# Side-chain swaps in an antibody against SdpR

SdpR is a bacterial transcriptional repressor. The binder is an antibody Fv, the paired heavy-chain and light-chain variable domains.

Target sequence: MKPGGYEVAASARLDATFLALADPTRRAILARLALGEASVMELAAPFTMSQPAISKHLKVLERAGLVRVGQDAQRRPRRLDGEALQAASVWIEKCRAEWEANYQRLDRLLAALQRGERPGGRAPRKTSPRARR

Starting antibody: VH: QVQLVESGGGLVQPGRSLRLSCAASGFTFSDASMHWVRQVPGKGLEWVSGINHEDGKKVYADFVKGRFTIARDNAKNSLFLQMNSLRAEDTALYYCAKGDSDDDLRPTRMDVWGQGTTVTVSS VL: AIQMTQSPSSLSASVGDRVTITCRTSQTVIGFLNWYQQKPGKAPKLLIYDATNLQSGVPSRFSGSGYGTDFTLTISSLQPEDFATYFCQQGLYAPLAFGQGTKVEIK

Co-folded model of the target and the binder:
């Protein structure tokens, strides 16, 4: 694993993953594949979209790393690939966790200010450990 | 202006057949999925059948049970519904409806409708 | 086939009222639920497609929301021309299905 090369490849793959997920039709296809693998024909049968349309969507999902073709050469089933989804989930969780940590830091600061000083003057100050802590 | 005009309805006895037609104009007919939807007066809408444009995939409601056949003639901008073994419960106003022409890449919505043709099945 | 249930089946409202109609599907249709308006003696008219998108030419007082199995059509300020029957329709799975309709009447 090359640190610089891996990070560039992971960023490019993450972009492709989010672009592929930004389509509700492709999300419908992924939701079906979450229940089990399917050939292109099997996948298209219950949907209103045409089989060529399903195939076009699958190519985008495959290129994004969200779907792979199974080993059965005859059926060529499609299945979810969890790696790309995991990468997207990790990125989203990182953003959420940073936001939560910043909010908790602010909340603790505000609580400390409220305990440290009562508004009776213009500047907060600690006056007594027993009164303020 | 997109227009859909249905024809071929009428009064028929149970067990007989009718062929409905829909003449389309104002859009590239070969680029749109097409649908039949029926409505009993004072009641709800019931989808009957659809046909995709790109692969010609035909889909039918469960109640059709092989009695109806949808077809299209892109050269004549026409949609058809062959209705065989008609039953009293097939009595309805039959609408022709145009699906979105957006590449068949999206699930079905019906953006233009005809005025309908009445089918009455009565003994 | 996917079962579609609208609520209420009918309602009476005055001009200017906010009207809310719901549609529930028996299985998830993701966001692929459409809303149609039908006036007596007329063909249905597409209002909202894919849950939230306003069809061209439809007034902005109409809006849609929902995802999965629960969907809502809202008319923010009912106008005289809005008295009609409203139908939901799922477009994701064949066979297609419509809700039974909701009739909006003048009080």
């Amino acid at each position: 694993m090359k640190p610089g090369g891996y990070e560039v490849a992971a960023s490019a793959r993450l972009d492709a993953t989010f672009l592929a997920l930004a389509d509700p039709t492709r999300r419908a296809i992924l939701a079906r594949l979450a229940l089990g693998e399917a050939s292109v024909m099997e996948l298209a049968a219950p949907f209103t979209m045409s089989q060529p349309a399903i195939s076009k969507h699958l190519k985008v999902l495959e290129r994004a790393g969200l779907v792979r073709v199974g080993q059965d050469a005859q059926r060529r089933p499609r299945r979810l690939d969890g790696e790309a989804l995991q990468a997207a989930s990790v990125w989203i969780e990182k953003c959420r966790a940073e936001w939560e940590a910043n909010y908790q830091r602010l909340d603790r600061l505000l609580a400390a200010l409220q305990r440290g000083e009562r508004p009776g003057g213009r500047a907060p100050r600690k006056t007594s450990p027993r009164a303020r802590r | 202006q997109v227009q859909l005009v249905e024809s071929g309805g009428g009064l028929v006895q149970p067990g007989r057949s009718l062929r409905l037609s829909c003449a389309a104009s104002g859009f590239t007919f070969s680029d749109a999925s097409m649908h039949w939807v029926r409505q009993v007066p004072g009641k709800g809408l019931e989808w009957v059948s659809g046909i995709n444009h790109e692969d010609g995939k035909k889909v039918y409601a469960d109640f059709v049970k092989g009695r109806f056949t949808i077809a299209r003639d892109n050269a004549k901008n026409s949609l058809f519904l062959q209705m065989n073994s008609l039953r009293a419960e097939d009595t309805a106003l039959y609408y022709c409806a145009k699906g979105d022409s957006d590449d068949d890449l999206r699930p079905t919505r019906m953006d233009v409708w005809g005025q309908g043709t009445t089918v009455t099945v009565s003994s | 086939a996917i079962q579609m249930t609208q609520s209420p089946s009918s309602l009476s409202a005055s001009v200017g009222d906010r009207v809310t109609i719901t549609c529930r599907t028996s299985q998830t249709v993701i966001g692929f639920l459409n809303w149609y308006q039908q006036k007596p003696g007329k063909a249905p008219k597409l209002l909202i497609y894919d849950a939230t998108n306003l069809q061209s030419g439809v007034p902005s007082r109409f809006s849609g929301s929902g995802y999965g199995t629960d969907f809502t059509l809202t008319i923010s300020s009912l106008q005289p021309e809005d008295f009609a029957t409203y139908f939901c329709q799922q477009g994701l799975y064949a066979p297609l299905a419509f809700g039974q309709g909701t009739k909006v009447e003048i009080k």

The site centers on an SdpR loop running from Pro46 to Ser50, with helical residues around it, including Pro24, Thr25, Ala28 and Pro52 through His57. Antibody residues are labelled heavy-chain or light-chain and numbered sequentially along each chain; all other residues are SdpR's.

Every structure and binding change here is a computational prediction, not an observation. Each mutant is built on, and compared with, the working design, the best one so far.

## Light-chain Ala94→His

Light-chain Ala94, in CDR-L3, makes a backbone-to-backbone hydrogen bond with Pro46. With histidine here, predicted binding is improved, and the mutant becomes the working design.

The bond survives, and the new residue also rests against Thr48. The larger side chain probably covers surface that alanine cannot reach.

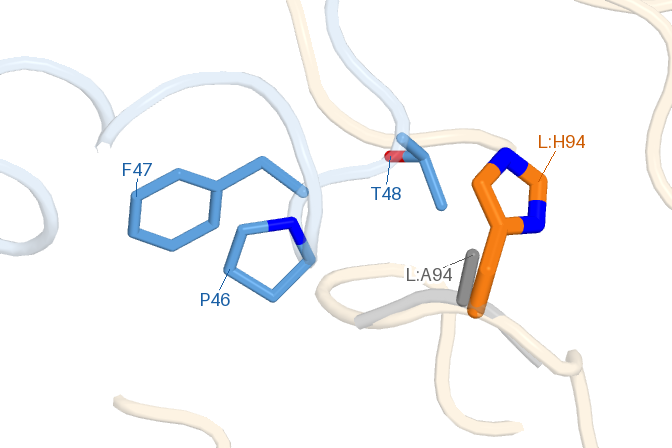
Light-chain Ala94→His beside Pro46, Phe47 and Thr48, with the old side chain gray, the new one orange and the target blue. Only one of the repeated predictions is pictured each time, with dashes for its possible hydrogen bonds; the text goes by what most predictions agree on, which may be fewer bonds.

## Heavy-chain Leu105→Glu and Arg106→Tyr; light-chain Phe32→Leu and Leu92→Met

In CDR-H3, heavy-chain Leu105 lies against Ala53, Lys56 and His57, while heavy-chain Arg106 grazes Thr25 and Met49. Light-chain Phe32 covers Pro24 and Thr25, and light-chain Leu92 touches Ala28, Phe47 and Met49 while bonding to Thr48's backbone.

The predicted effect is strongly negative, and the swaps are dropped. No reliable structure emerges, so the cause is uncertain, though putting a charge in place of a packed leucine is plausibly costly.

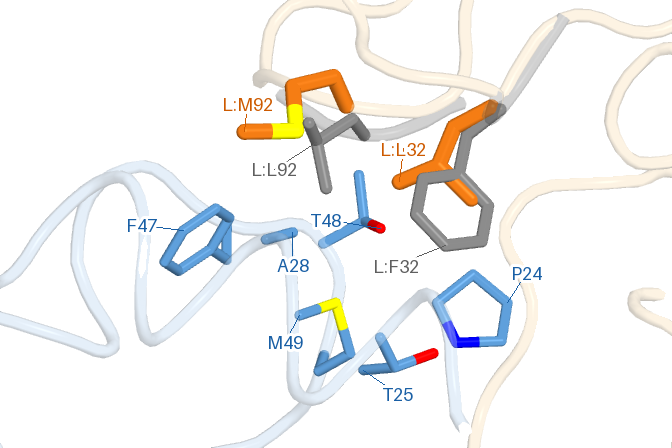
Light-chain Leu92→Met and Phe32→Leu, overlaid on the earlier pose near Pro24, Thr25, Phe47 and Met49.

## Heavy-chain Asp104→Ile, Leu105→Ile and Pro107→Arg; light-chain Tyr93→Leu

Heavy-chain Asp104 only brushes the target, next to the well-packed heavy-chain Leu105. Heavy-chain Pro107 sits on Thr25 and Met49, and light-chain Tyr93 on Pro46 and Phe47.

This set is predicted to be very damaging and is discarded. The complex cannot be modelled with confidence. Losing the proline might loosen CDR-H3, and leucine lacks tyrosine's flat face, but neither effect is isolated.

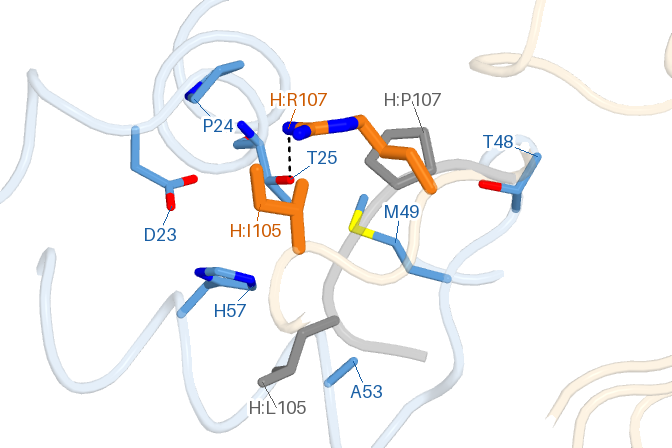
Heavy-chain Leu105→Ile and Pro107→Arg near Thr25, Met49, Ala53 and His57.

## Heavy-chain Asp104→Pro and Thr108→Ala; light-chain Tyr93→Phe and His94→Asn

Heavy-chain Asp104 is marginal, whereas heavy-chain Thr108 touches and hydrogen-bonds to Thr48. Light-chain Tyr93 and His94 lie along Pro46 to Thr48. Predicted binding is reduced, so the working design stands.

Both light-chain replacements keep their contacts, and the asparagine adds a bond to Phe47's backbone. Heavy-chain Ala108, however, loses Thr48, and heavy-chain Pro107 leaves Thr25. The cost may therefore lie in CDR-H3.

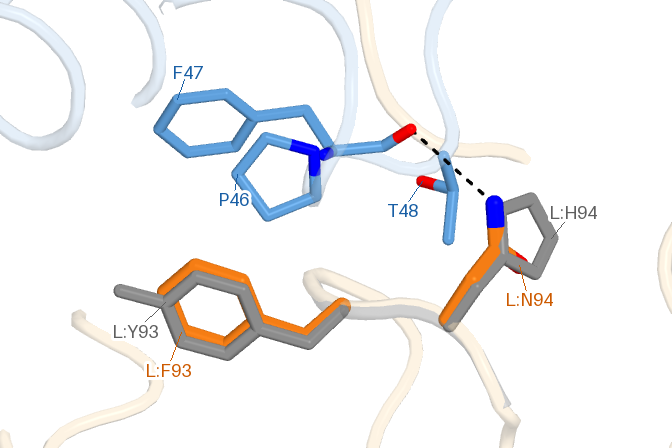
Light-chain His94→Asn and Tyr93→Phe beside Pro46, Phe47 and Thr48.

## Heavy-chain Lys57→Arg; light-chain Ile30→Phe

In the working design, heavy-chain Lys57 of CDR-H2 hydrogen-bonds to Ala45's backbone, and light-chain Ile30 of CDR-L1 touches Ala28. The pair of swaps is predicted to be advantageous, and both are kept.

The arginine bonds to the backbones of Ala45 and Phe47 and leans on Ala45. Its broad guanidinium group suits the carbonyl oxygens exposed where a helix ends. The phenylalanine spans Ala28 and Ala31, whose small side chains leave room for a ring. Either swap could account for the gain.

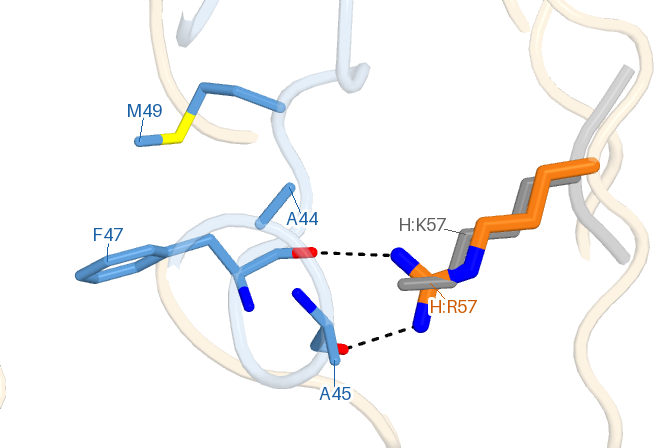
Heavy-chain Lys57→Arg near Ala44, Ala45 and Phe47.

## Heavy-chain Arg57→Lys, Leu105→Phe, Arg106→Trp and Pro107→Gly

Heavy-chain Arg57 holds the backbone at Ala45 and Phe47. Heavy-chain Leu105 meets the helix bearing Ala53, and heavy-chain Arg106 and Pro107 face Thr25 and Met49, the arginine only lightly.

Predicted binding is sharply reduced, and nothing carries forward. The mutant has no dependable pose. Two bulky rings followed by a flexible glycine could reshape CDR-H3.

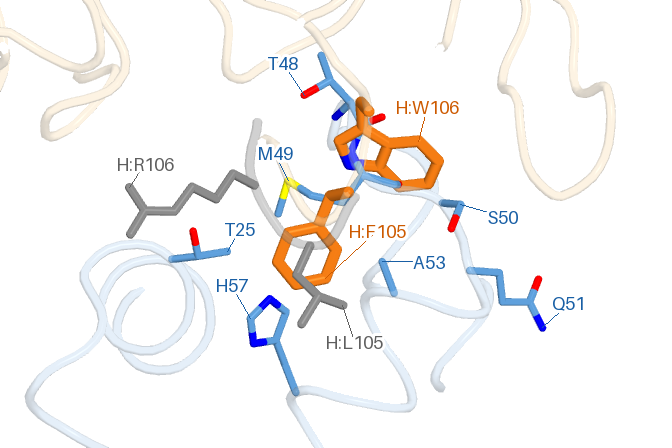
Heavy-chain Leu105→Phe and Arg106→Trp, overlaid on the earlier pose near Thr25, Met49, Ala53 and His57.

## Heavy-chain Asp31→Ser and Lys58→Ile; light-chain Gly31→Ile and Tyr93→Phe

Of these four residues, only light-chain Tyr93 steadily touches the target, at Pro46 and Phe47. The predicted effect is positive, and all four swaps join the working design.

Light-chain Ile31 now reaches Pro24, a plausible nonpolar gain. Light-chain Phe93 keeps the tyrosine's contacts, suggesting that the hydroxyl is dispensable. The heavy-chain replacements make no lasting contact, so their contribution is unclear.

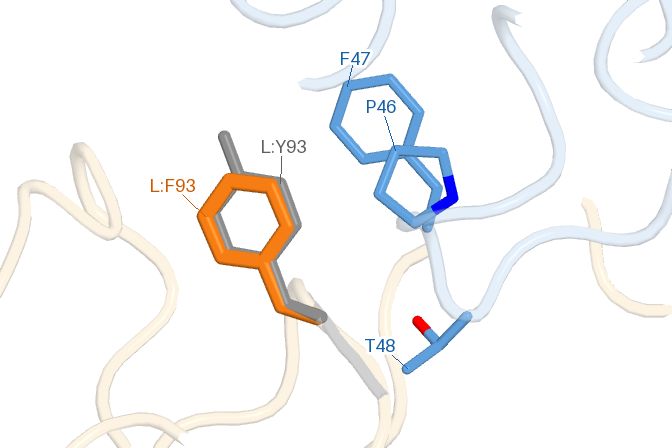
Light-chain Tyr93→Phe beside Pro46, Phe47 and Thr48.

## Heavy-chain Asp55→Glu; light-chain Ile31→Leu and Phe93→Leu

Heavy-chain Asp55 nestles against Ser50 and Pro52 and hydrogen-bonds to Gln51's backbone. Light-chain Ile31 touches Pro24, and light-chain Phe93 covers Pro46 and Phe47.

These swaps are predicted to be highly damaging and are rejected. Without a trustworthy structure, reasons are tentative. Glutamate may be too long for the backbone bond, and this is another mutant lacking a ring at light-chain position 93.

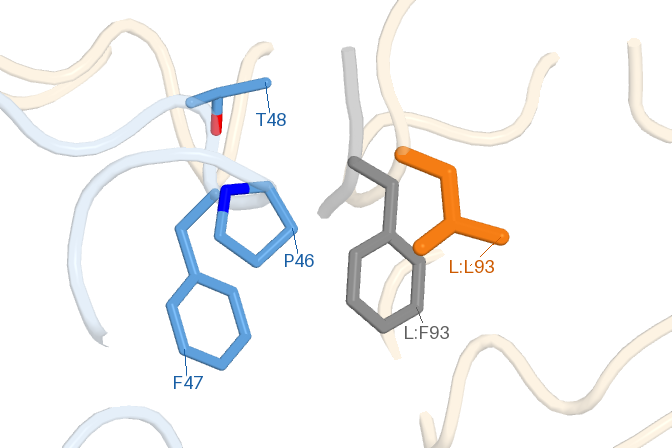
Light-chain Phe93→Leu, overlaid on the earlier pose beside Pro46, Phe47 and Thr48.

## Light-chain Gly91→Pro

Light-chain Gly91 hydrogen-bonds to Thr48 through its backbone. Proline leaves predicted binding essentially unchanged and is not adopted.

That bond persists, presumably because it uses the carbonyl oxygen, which proline retains. Heavy-chain Thr108 loses its own backbone bond to Thr48 at no evident net cost.

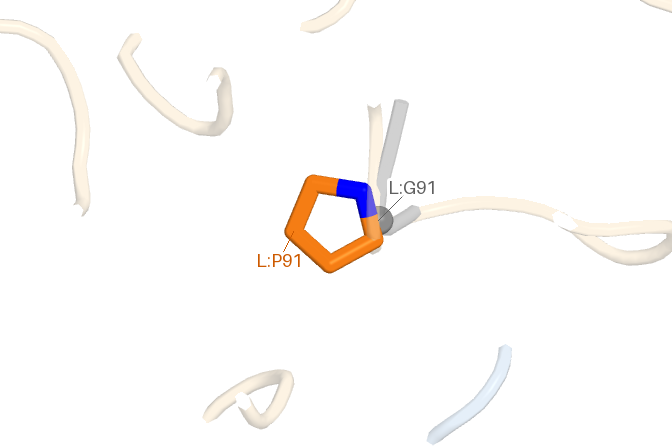
Light-chain Gly91→Pro, with no target residue close enough to draw.

## Heavy-chain Glu54→Leu, Arg57→Gln and Arg106→Trp

Heavy-chain Glu54 touches Pro52 and forms a salt bridge with Lys56. Heavy-chain Arg57 bonds to the backbones of Ala44, Ala45 and Phe47, while heavy-chain Arg106 skims Thr25 and Met49.

The predicted effect is severely negative, so the working design is retained. The mutant cannot be placed reliably. Leucine cannot form the salt bridge, and glutamine is shorter than arginine and uncharged, so CDR-H2 may lose its polar grip. The tryptophan could also contribute.

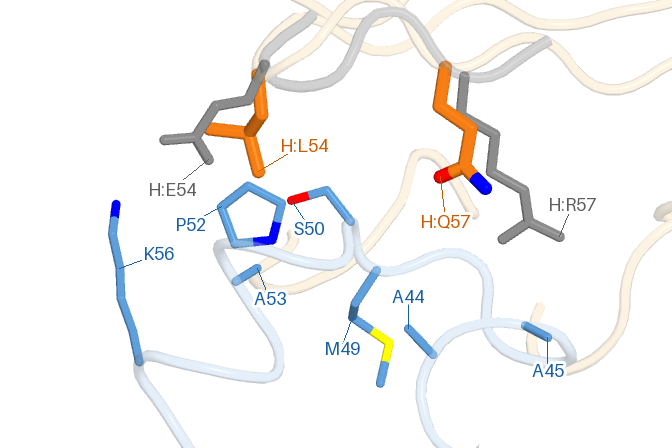
Heavy-chain Arg57→Gln and Glu54→Leu, overlaid on the earlier pose near Ala44, Ala45, Pro52 and Lys56.

## Heavy-chain Asp103→Arg, Asp104→Tyr and Leu105→Met; light-chain Phe30→Met

Heavy-chain Asp103 grazes Ser50 and Ala53, heavy-chain Asp104 rests on Ser50, and heavy-chain Leu105 packs along the helix, its backbone bonded to His57. Light-chain Phe30 covers Ala28 and Ala31. Together the swaps reduce predicted binding and are set aside.

The arginine finds no steady partner, and the tyrosine merely brushes His57. Heavy-chain Met105 keeps the packing but not the bond. Light-chain Met30 trades Ala31 for Arg27, and light-chain Leu92 slips off Met49. These small losses may add up.

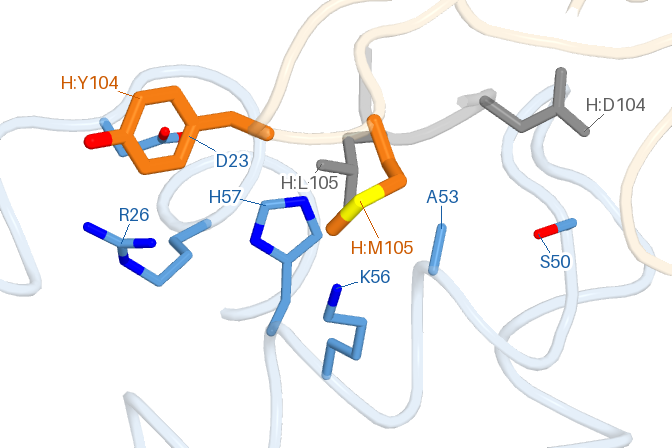
Heavy-chain Leu105→Met and Asp104→Tyr near Ser50, Ala53, Lys56 and His57.

## Heavy-chain Asp55→Asn and Asp104→Met; light-chain Phe93→Trp and His94→Ser

Both heavy-chain aspartates touch Ser50, and heavy-chain Asp55 also contacts Pro52 and Gln51's backbone. Light-chain Phe93 and His94 line Pro46 to Thr48. Predicted binding is greatly reduced, and the mutant is discarded.

Heavy-chain Asn55 loses all steady contact despite matching aspartate's size, hinting that the charge matters too. Heavy-chain Met104 only grazes Ala53. Light-chain Trp93 preserves the ring contacts, but light-chain Ser94 no longer reaches Thr48.

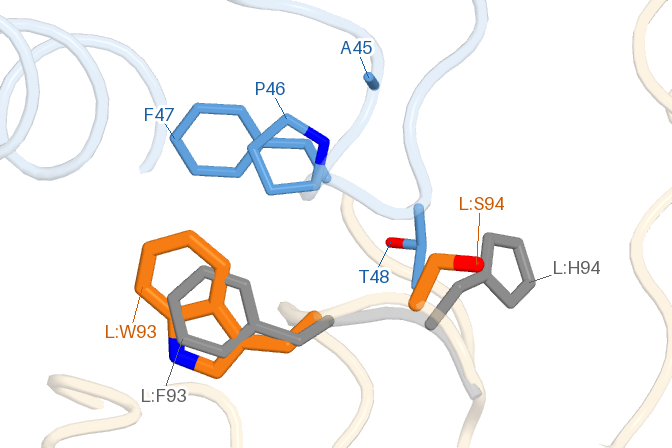
Light-chain His94→Ser and Phe93→Trp beside Pro46, Phe47 and Thr48.

## Light-chain Leu92→Ile

Light-chain Leu92 lies against Phe47 and Met49, with its backbone bonded to Thr48. Isoleucine is predicted to be tolerated, but offers no clear gain and is not kept.

It retains Phe47 and the backbone-to-backbone bond while losing Met49 and another bond to Thr48. The surviving contacts may be the essential ones.

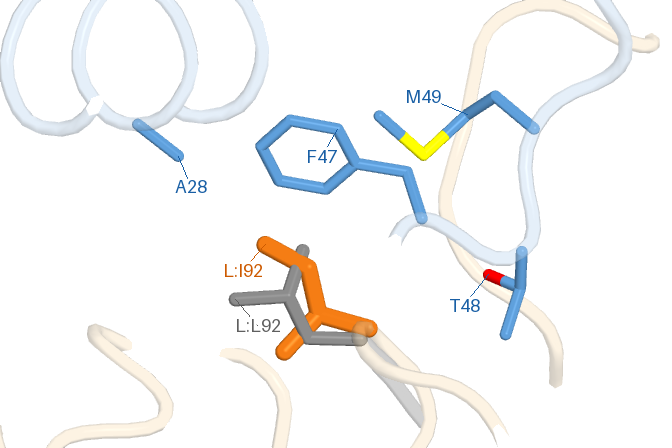
Light-chain Leu92→Ile near Ala28, Phe47, Thr48 and Met49.

## Heavy-chain Thr108→Met

Heavy-chain Thr108 touches Thr48 and bonds to it through the backbone. Predicted binding is about unchanged with methionine, so threonine stays.

Both contacts remain, suggesting that this position needs no hydroxyl and has room for a longer side chain.

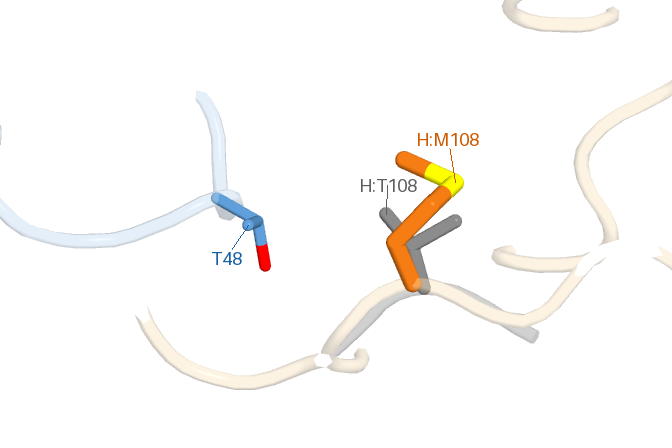
Heavy-chain Thr108→Met beside Thr48.

## Heavy-chain Gly99→Ala and Arg106→Lys; light-chain Gly91→Val

Heavy-chain Gly99 has no steady target contact, heavy-chain Arg106 skims Thr25 and Met49, and light-chain Gly91 bonds to Thr48 through its backbone. The combination is predicted to be advantageous and becomes the working design.

The swapped positions keep the same contacts. Elsewhere, heavy-chain Glu54 gains Ser50 and light-chain Phe30 gains Arg27, while heavy-chain Pro107 loses Thr25 and heavy-chain Thr108 loses its bond to Thr48. These shifts do not clearly explain the improvement. Replacing the glycines may steady the loops.

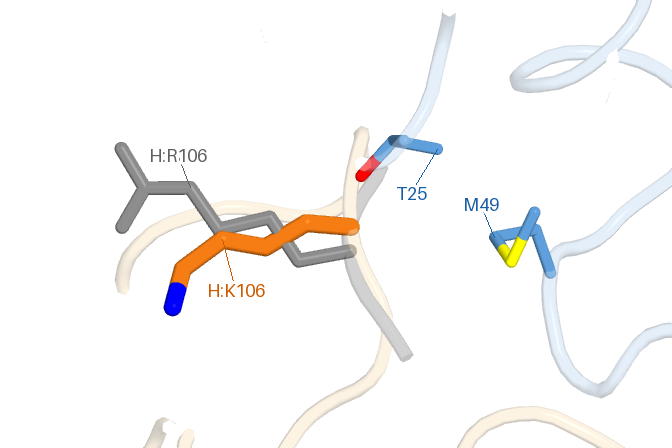
Heavy-chain Arg106→Lys near Thr25 and Met49.

## The resulting design

That mutant is the best overall, with a confidently modelled interface and predicted binding greatly improved over the start. It carries heavy-chain Asp31→Ser, Lys57→Arg, Lys58→Ile, Gly99→Ala and Arg106→Lys, and light-chain Ile30→Phe, Gly31→Ile, Gly91→Val, Tyr93→Phe and Ala94→His.

Final sequence: VH: QVQLVESGGGLVQPGRSLRLSCAASGFTFSSASMHWVRQVPGKGLEWVSGINHEDGRIVYADFVKGRFTIARDNAKNSLFLQMNSLRAEDTALYYCAKADSDDDLKPTRMDVWGQGTTVTVSS VL: AIQMTQSPSSLSASVGDRVTITCRTSQTVFIFLNWYQQKPGKAPKLLIYDATNLQSGVPSRFSGSGYGTDFTLTISSLQPEDFATYFCQQVLFHPLAFGQGTKVEIK

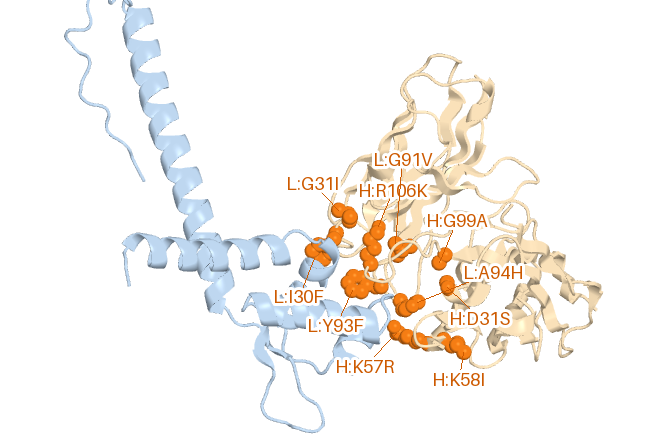
The whole complex, with SdpR pale blue, the antibody pale orange and the changed side chains as orange spheres.

## What SdpR wants from a binder

The predictions favor a CDR-L3 whose backbone bonds to Pro46 and Thr48. Its side chains are best as leucine or isoleucine at light-chain 92, an aromatic ring at light-chain 93 and histidine at light-chain 94. Nonpolar residues at light-chain 30 to 32 suit the patch from Pro24 to Ala28.

On the heavy chain, they favor arginine at 57 for the backbone around Ala45, and glutamate at 54 and aspartate at 55 around Ser50 and Pro52. Leucine at 105 suits Ala53 and Lys56, and proline at 107 suits Met49. Heavy-chain 108 and light-chain 91 allow some variety.

The predictions argue against replacing heavy-chain Asp55, Leu105 or Pro107, adding a bulky ring at heavy-chain 106, or removing the ring at light-chain 93. Each of these occurs only alongside other swaps, so its individual cost remains an inference.